# Nanobody mutations against a bacterial DUF7718 domain-containing protein

The target is a DUF7718 domain-containing protein from Bacteria: MKFVVQLEVWVKEHWHPAIRYDTAHGFAHCDILHYGGKVEKVRMPALDYKEALTYADEDLEQNWQAYRERYMKEVPHDG

The starting nanobody (VHH), numbered sequentially along the chain: EVQLQASGGGFVQPGGSLRLSCAASGSTLSTYNVGWFRQAPGKEREFVSAIIRVRREVSYYADSVKGRFTISRDNSKNTVYLQMNSLRAEDTATYYCAPYIPGLPDDDYPYWGQGTQVTVSS

Predicted structure:
């Protein structure tokens, strides 16, 4: 089963992805998406797709505020 | 909000063993993913190991410690352990445990707590 699960944050009138779990490269993986477009790969244990989807859902449910706060620190203050 | 405290550090000779403990106050550890991290003087903090619950418990290790360190959970004692065997000088560091947040860079963790010092020296 292939999937994409991501958290988006509202910044300057647009939704921006902040963290994404997906199976795009034939295995489940997690990316941190930084403001400005840089992508950082995150360590993740090898899980089958069903386990990985459950893990991603629970991770985002538990930790979305930390991920939003991380992203918002990267956003430039208006100037 | 869970506060985790690492303990069990000390002095050990190369090739020796230590077991670190991670205990929670005010919350039950069995509902959290727990990670171990370490920081040597003058170096950035690095990931060591994590114990993760999905449908079953899964343990994950940095390549540098695989085969030497074992993470485990004892729910009856509300404690996560890091058993460190075959210790080397490069394992010298302050060790921290924290709720493991896989998509959060180490510098962005909100609470590290106090660590426990492990020193491997002949």
């Amino acid at each position: 089963m292939k999937f994409v699960v991501q958290l988006e944050v509202w910044v300057k009138e647009h939704w921006h992805p902040a963290i994404r779990y997906d199976t795009a490269h034939g295995f489940a993986h997690c990316d941190i998406l930084h403001y400005g477009g840089k992508v950082e790969k995150v360590r993740m244990p090898a899980l089958d797709y069903k386990e990985a989807l459950t893990y991603a859902d629970e991770d985002l449910e538990q930790n979305w505020q930390a991920y939003r706060e991380r992203y918002m620190k990267e956003v430039p203050h208006d100037g | 909000e869970v506060q985790l405290q690492a303990s069990g550090g000390g002095f050990v000779q190369p090739g020796g063993s230590l077991r670190l403990s991670c205990a929670a106050s005010g919350s039950t550890l069995s509902t959290y993913n727990v990670g171990w991290f370490r920081q040597a003087p003058g170096k950035e903090r690095e990931f060591v190991s994590a114990i993760i619950r999905v449908r079953r418990e899964v343990s994950y290790y940095a390549d540098s410690v695989k085969g030497r360190f074992t993470i485990s959970r004892d729910n009856s004692k509300n404690t996560v352990y890091l058993q460190m065997n075959s210790l080397r000088a490069e394992d010298t560091a302050t060790y921290y445990c924290a709720p493991y947040i896989p998509g959060l860079p180490d510098d962005d963790y909100p609470y590290w707590g106090q660590g426990t010092q492990v020193t491997v020296s002949s």

All structures and outcomes here are computed predictions, and none comes from an experiment.

## 1. N33I and P105L

Together, N33I in CDR1 and P105L in CDR3 are predicted to impair binding. In the starting design, Asn33 only grazes the target's Tyr55, while Pro105 rests against the target's Ile32 and Arg70. The candidate cannot be placed reliably on the target, and either mutation could be responsible.

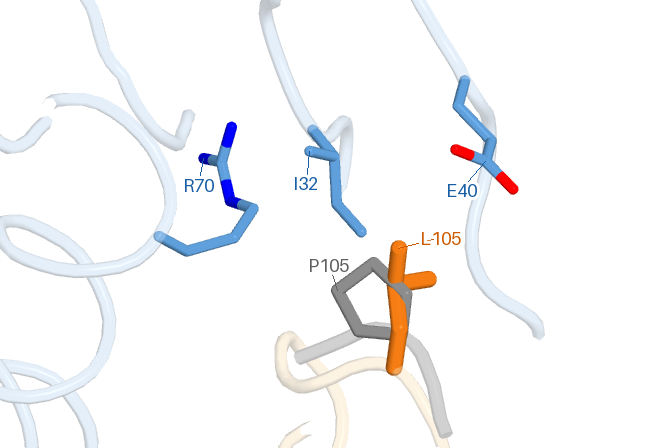
P105L beside the target's Ile32, Glu40 and Arg70, with the old side chain gray, the new one orange and target residues blue. Dashes in these pictures mark polar contacts in a single prediction; a bond that most other predictions lack is treated as absent in the text.

## 2. N33D

N33D is predicted to be beneficial. Asp33 turns the faint contact with the target's Tyr55 into a hydrogen bond, plausibly because a carboxylate is a good acceptor for a phenolic hydroxyl. The binder's Val58 also reaches the target's Pro45, and its Tyr100 hydrogen-bonds to the backbone of Arg43. This candidate becomes the incumbent, the best design so far.

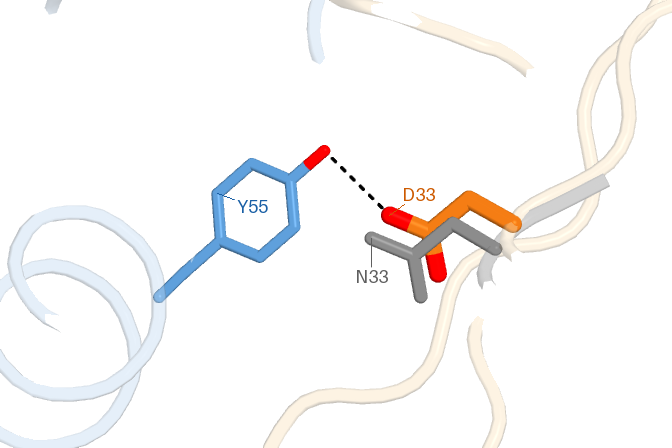
N33D next to the target's Tyr55.

## 3. G103R, L104G and P105S

Predicted binding is far weaker with G103R, L104G and P105S. In the incumbent's CDR3, Gly103 makes a backbone hydrogen bond to the target's Tyr67, Leu104 lies against Arg70, and Pro105 meets Ile32 and Arg70. No dependable complex emerges. Added bulk, lost nonpolar surface and a floppier loop are all possible causes.

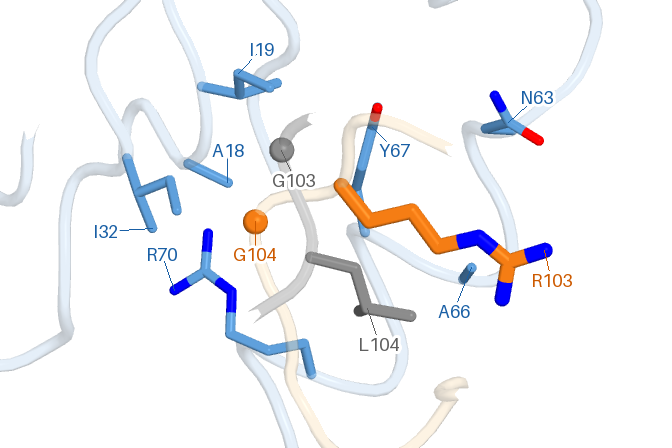
L104G and G103R laid onto the incumbent's pose, near the target's Ile19, Ile32, Tyr67 and Arg70.

## 4. L104Q

On its own, L104Q ranks far worse. The binder's Leu104 sits against the target's Arg70, and with glutamine there the binding mode becomes uncertain. Arginine has a nonpolar stem beneath its charged tip, which probably suits leucine better than a polar amide.

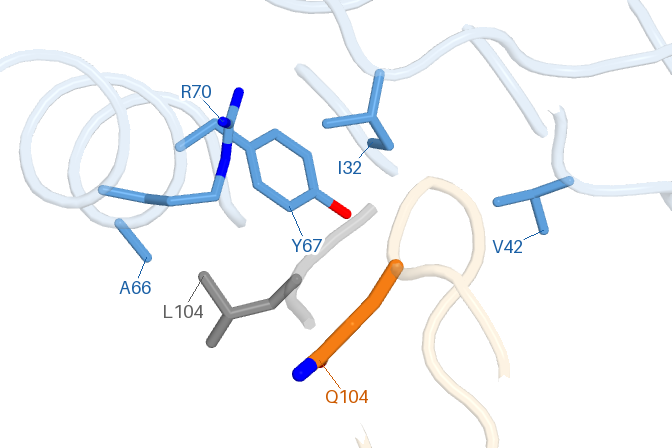
L104Q among the target's Ile32, Val42, Ala66, Tyr67 and Arg70.

## 5. D33G and R56G

The pair D33G and R56G is predicted to be deleterious. The binder gives up both the Asp33 hydrogen bond to the target's Tyr55 and the CDR2 salt bridge from Arg56 to Glu51, and neither glycine keeps a stable contact. Tyr100 also loses its bond to the target's Arg43. New contacts with the target's Thr54 and Glu40 apparently do not compensate.

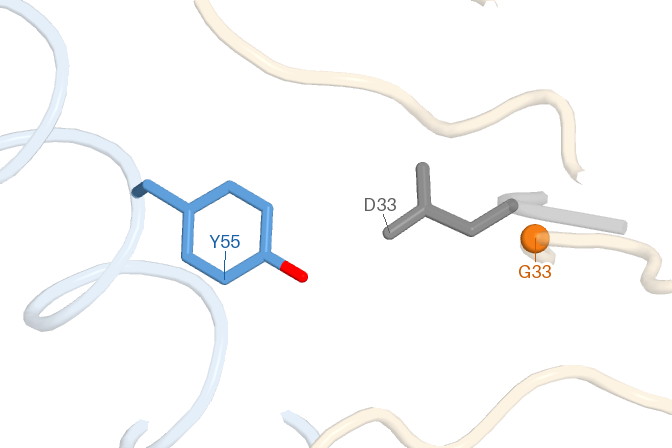
D33G beside the target's Tyr55.

## 6. P102S and G103R

Combining P102S and G103R in CDR3 makes predicted binding much weaker. Pro102 normally nestles against the target's Tyr55 and Asp59, next to the Gly103 backbone bond to Tyr67. The candidate has no trustworthy placement. A rigid proline followed by a tiny glycine may shape this turn, though their roles are not separated here.

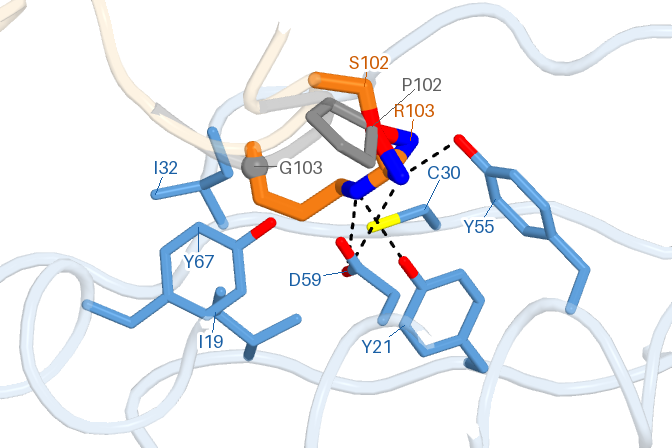
G103R and P102S near the target's Ile19, Tyr21, Ile32, Tyr55, Asp59 and Tyr67.

## 7. R55G and I101K

R55G in CDR2 and I101K in CDR3 are predicted to improve binding. Binder position 55 has no persistent contact before or after. Lys101 keeps isoleucine's contacts with the target's Asn63 and Tyr67 and adds a hydrogen bond to Asn63, as suits a nonpolar stem with a polar tip.

The binder's Val54 gains the target's Leu47 and Leu104 gains Tyr67, while Asp108 leaves Arg70. The mutations share the credit, and both enter the incumbent.

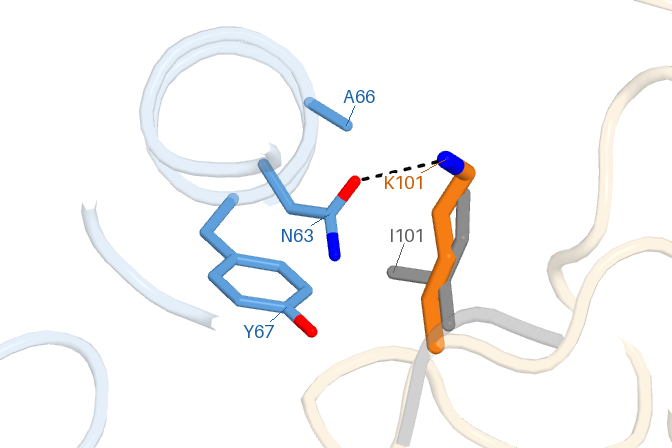
I101K alongside the target's Asn63, Ala66 and Tyr67.

## 8. K101N

K101N alone is predicted to impair binding severely. Lys101 lies along the target's Asn63 and Tyr67, whereas the asparagine version yields no convincing complex. Since both isoleucine and lysine are accommodated, the likely problem is that short, polar asparagine offers too little hydrocarbon surface.

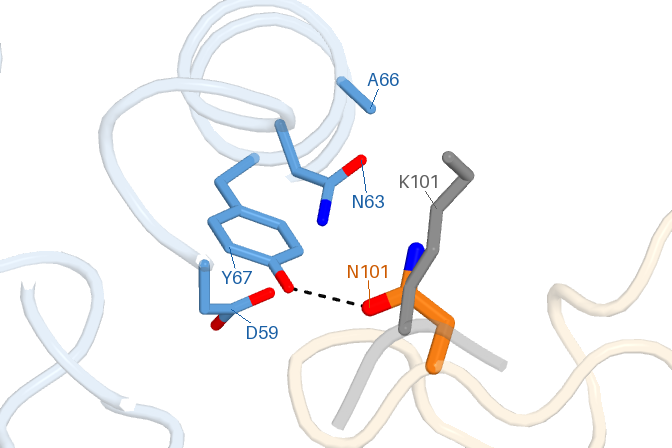
K101N near the target's Asp59, Asn63, Ala66 and Tyr67.

## 9. I52N, R56W and Y100K

The candidate carrying I52N, R56W and Y100K ranks far worse. In CDR2, it puts a polar group where Ile52 meets the target's Pro45 and Tyr55, and removes the charge that pairs with Glu51. In CDR3, Tyr100 only brushes the target's Val42 and Tyr55. The resulting pose is too uncertain to show which change matters most.

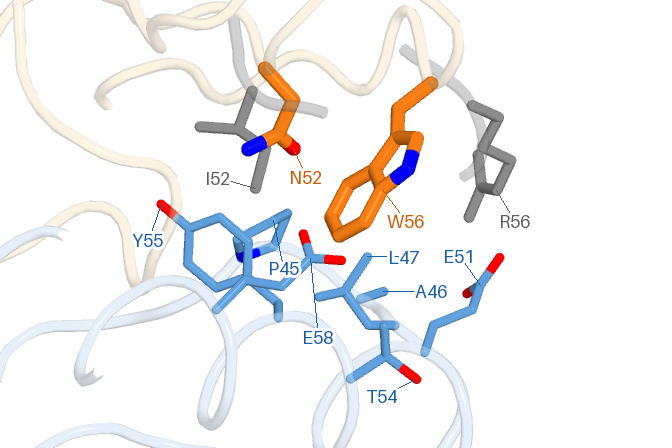
R56W and I52N laid onto the incumbent's pose, near the target's Pro45, Leu47, Glu51 and Tyr55.

## 10. T31R, D106P and P110E

Predicted binding is stronger with T31R in CDR1 plus D106P and P110E in CDR3. None of the original residues holds a lasting target contact, and of the new ones only Glu110 does, forming a salt bridge with the target's Lys73.

The binder's Asp108 loses its own bridge to Lys73 and returns to Arg70, and Lys101 loses its hydrogen bond to Asn63. This exchange does not clearly explain the gain. All three mutations are carried forward.

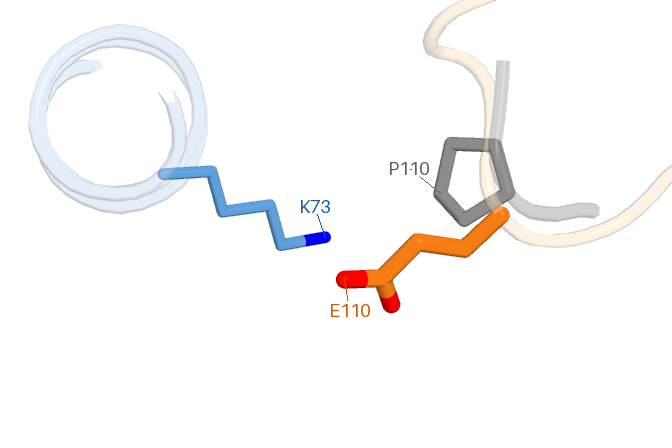
P110E beside the target's Lys73.

## 11. R56K and P105R

R56K with P105R is predicted to be neutral. Lys56 preserves the salt bridge to the target's Glu51, suggesting that either positive side chain can serve. Arg105 trades proline's contact with the target's Ile32 for a salt bridge to Glu40. The binder also gains contacts with Ala66 and Arg70 but loses the bridge from Glu110 to Lys73. The incumbent stays.

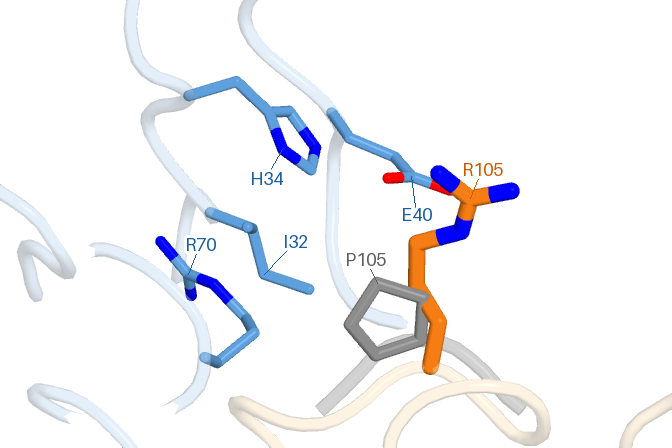
P105R near the target's Ile32, His34, Glu40 and Arg70.

## 12. D33Y

Predicted binding weakens with D33Y. Where Asp33 hydrogen-bonds to the target's Tyr55, Tyr33 leans against that residue and hydrogen-bonds to Glu58 instead. The binder's Glu110 also loses its bridge to Lys73. The rigid ring may be an awkward fit, although the local contacts look reasonable.

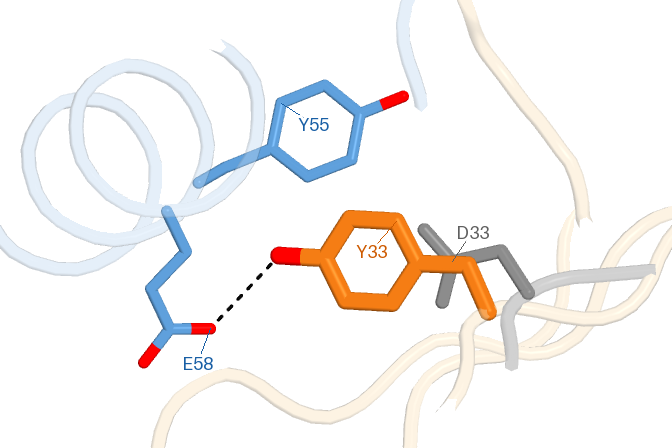
D33Y with the target's Tyr55 and Glu58.

## 13. D33L, K101Q and P102H

D33L, K101Q and P102H together are predicted to be strongly deleterious. Leu33 exchanges the bond to the target's Tyr55 for contacts with Asp59 and Gln62, including a backbone hydrogen bond to the latter. Gln101 stays against Asn63 and Tyr67 and hydrogen-bonds to Asn63.

His102 reaches the target's Tyr21, Cys30, Val42 and Met44 and makes new hydrogen bonds, while the binder's Pro105 loses Ile32 and Glu40. Histidine may be displacing the loop, but it is not tested alone. A longer contact list need not mean a better design.

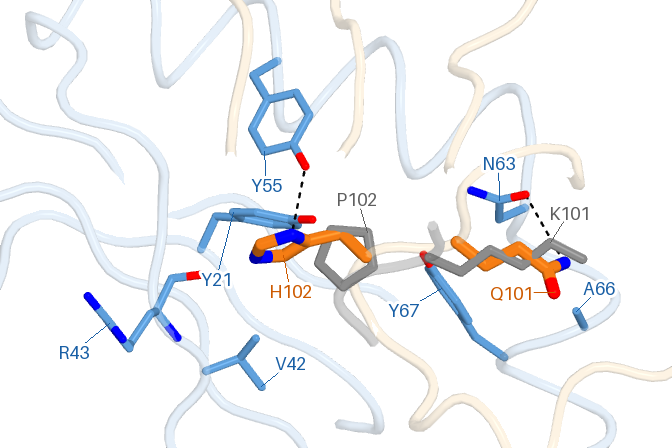
P102H and K101Q among the target's Tyr21, Val42, Arg43, Tyr55, Asn63 and Tyr67.

## 14. T28D and D33M

The CDR1 pair T28D and D33M ranks better. Position 28 makes no sustained contact in either form. Met33 replaces the hydrogen bond to the target's Tyr55 with close contact against Tyr55 and Asp59, and its backbone bonds to Gln62. A flexible, unbranched side chain may fit this helix face particularly well, though T28D could contribute.

The binder's Tyr32 and Tyr100 also engage Gln62, and Arg53 meets Glu58. Contacts from Val58 to Pro45, Pro105 to Glu40 and Asp108 to Arg70 disappear. Both mutations join the incumbent.

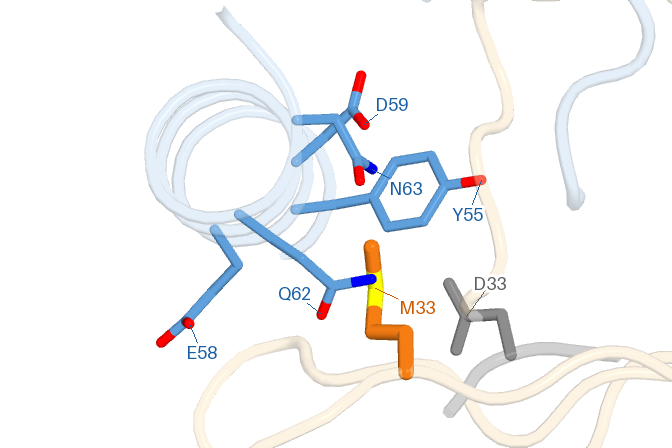
D33M beside the target's Tyr55, Glu58, Asp59, Gln62 and Asn63.

## 15. G55W, G103N and L104I

With G55W, G103N and L104I, predicted binding drops sharply. The binder's Gly55 just skims the target's Thr54, Gly103 bonds to Tyr67 through its backbone, and Leu104 touches Tyr67 and Arg70. The candidate finds no reliable docking arrangement. Filling either glycine site or moving leucine's branch point could disturb the fit.

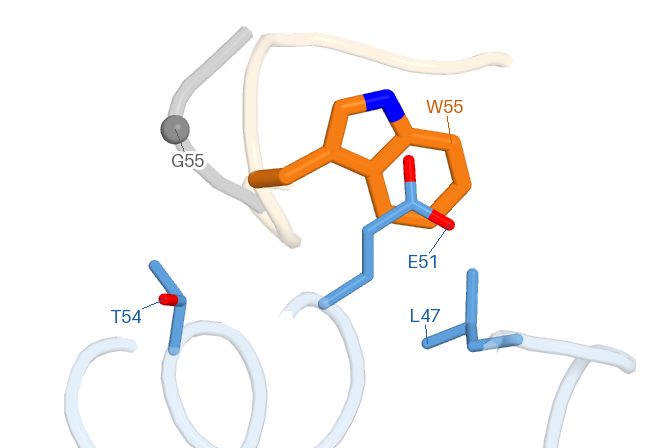
G55W laid onto the incumbent's pose, near the target's Leu47, Glu51 and Thr54.

## 16. P99L and K101N

P99L and K101N in CDR3 rank far worse. Pro99 has only a glancing contact with the target's Gln62, while Lys101 runs along Asn63, Ala66 and Tyr67. The modelled complex becomes unreliable. K101N alone did the same earlier, so this says little about Leu99.

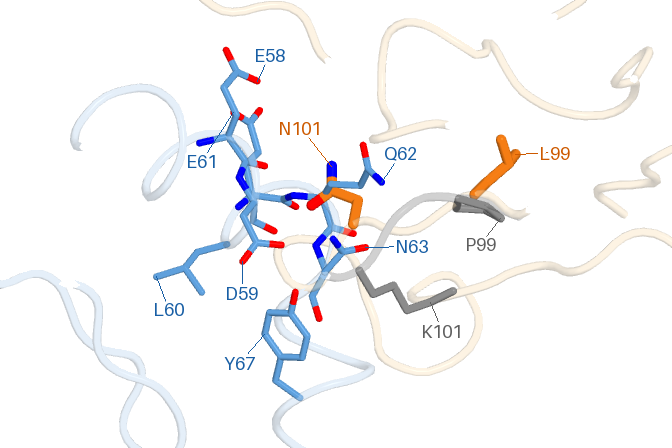
K101N and P99L laid onto the incumbent's pose, near the target's Asp59, Gln62, Asn63 and Tyr67.

## 17. I52L and P105L

Predicted binding is essentially unchanged by I52L and P105L. Leu52 keeps the contacts with the target's Pro45 and Tyr55, and Leu105 keeps Ile32, although the binder's Tyr100 loses its backbone bond to Gln62. Both sites seem to accept another nonpolar residue. That casts suspicion on N33I in the first candidate, though the background differs. The incumbent is retained.

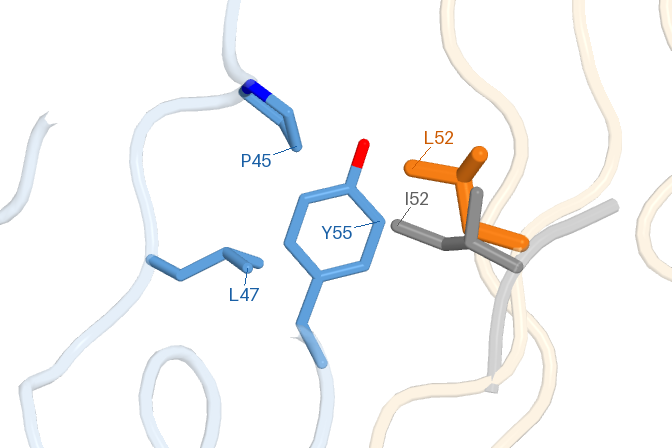
I52L next to the target's Pro45, Leu47 and Tyr55.

## 18. Y100E and P105V

Y100E together with P105V is predicted to impair binding greatly. The incumbent's Tyr100 makes backbone hydrogen bonds to the target's Gln62 and Asn63, and Pro105 touches Ile32. No credible pose remains. Since position 105 has accepted other residues, Glu100 is the likelier cause, perhaps through losing the ring or adding negative charge near an acidic helix.

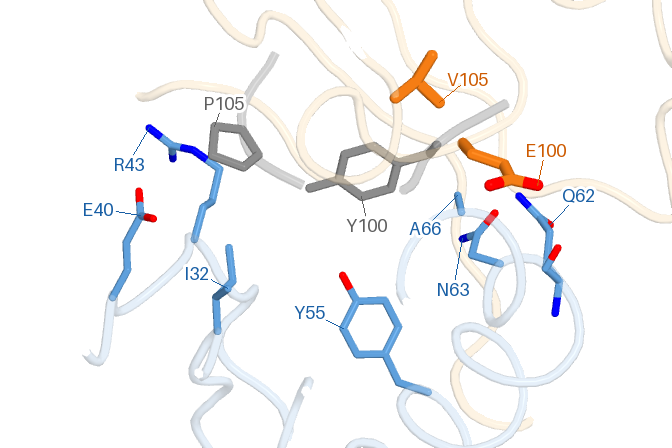
Y100E and P105V laid onto the incumbent's pose, near the target's Ile32, Glu40, Tyr55, Gln62 and Asn63.

## 19. Y100S and K101P

The combination of Y100S and K101P is predicted to be highly deleterious. These CDR3 positions normally engage the target's Gln62, Asn63, Ala66 and Tyr67, and the candidate's placement is left unresolved. Proline removes a backbone NH and restricts the loop, while serine removes the aromatic ring, so either could upset this stretch.

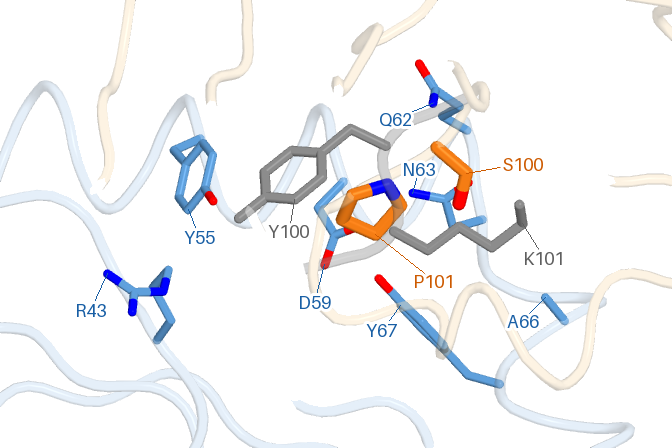
K101P and Y100S laid onto the incumbent's pose, near the target's Tyr55, Gln62, Asn63, Ala66 and Tyr67.

## The resulting design

Candidate 14 is the best overall, ranking far better than the start and having a confidently predicted interface. Relative to the start, it carries T28D, T31R, N33M, R55G, I101K, D106P and P110E.

Its sequence is: EVQLQASGGGFVQPGGSLRLSCAASGSDLSRYMVGWFRQAPGKEREFVSAIIRVGREVSYYADSVKGRFTISRDNSKNTVYLQMNSLRAEDTATYYCAPYKPGLPPDDYEYWGQGTQVTVSS

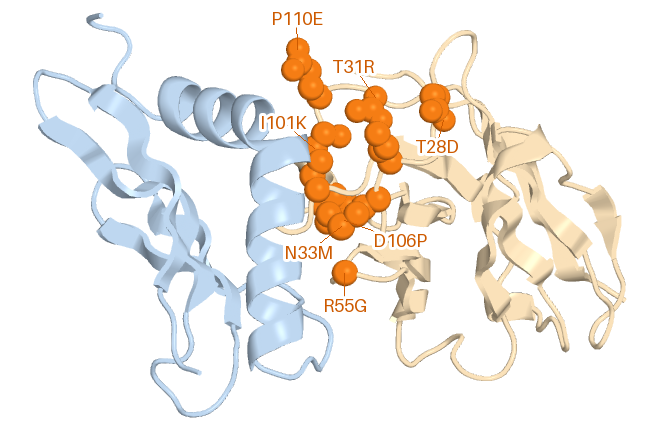
The whole final complex, with the target pale blue, the binder pale orange and side chains that differ from the start as orange spheres.

## What this target wants from a binder

The predictions favor a CDR3 that fits closely against the target's helical surface from Tyr55 to Arg70. Position 101 appears to need hydrocarbon surface against Asn63 and Tyr67, as lysine provides, and position 104 favors leucine against Tyr67 and Arg70. Tyr100, Pro102 and Gly103 are best kept, since every candidate changing them ranks far worse, although always with other mutations present. Position 105, beside the target's Ile32, is more permissive, accepting proline, leucine or arginine in the combinations tested.

In CDR1, position 33 does well with aspartate bonding to the target's Tyr55, and better with methionine lying against it when T28D is included. In CDR2, the predictions favor an aliphatic residue at 52, Val54 against the target's Leu47 and Tyr55, and a positive charge at 56 facing Glu51. Framework residues Phe47 and Tyr60 cover the target's loop from Arg43 to Pro45, but are never varied.

The clearest things to avoid are asparagine at 101, glutamine at 104 and tyrosine at 33. The salt bridge from Glu110 to the target's Lys73 is also a doubtful anchor: it comes and goes, and in the final model Glu110 sits near the like-charged Glu69.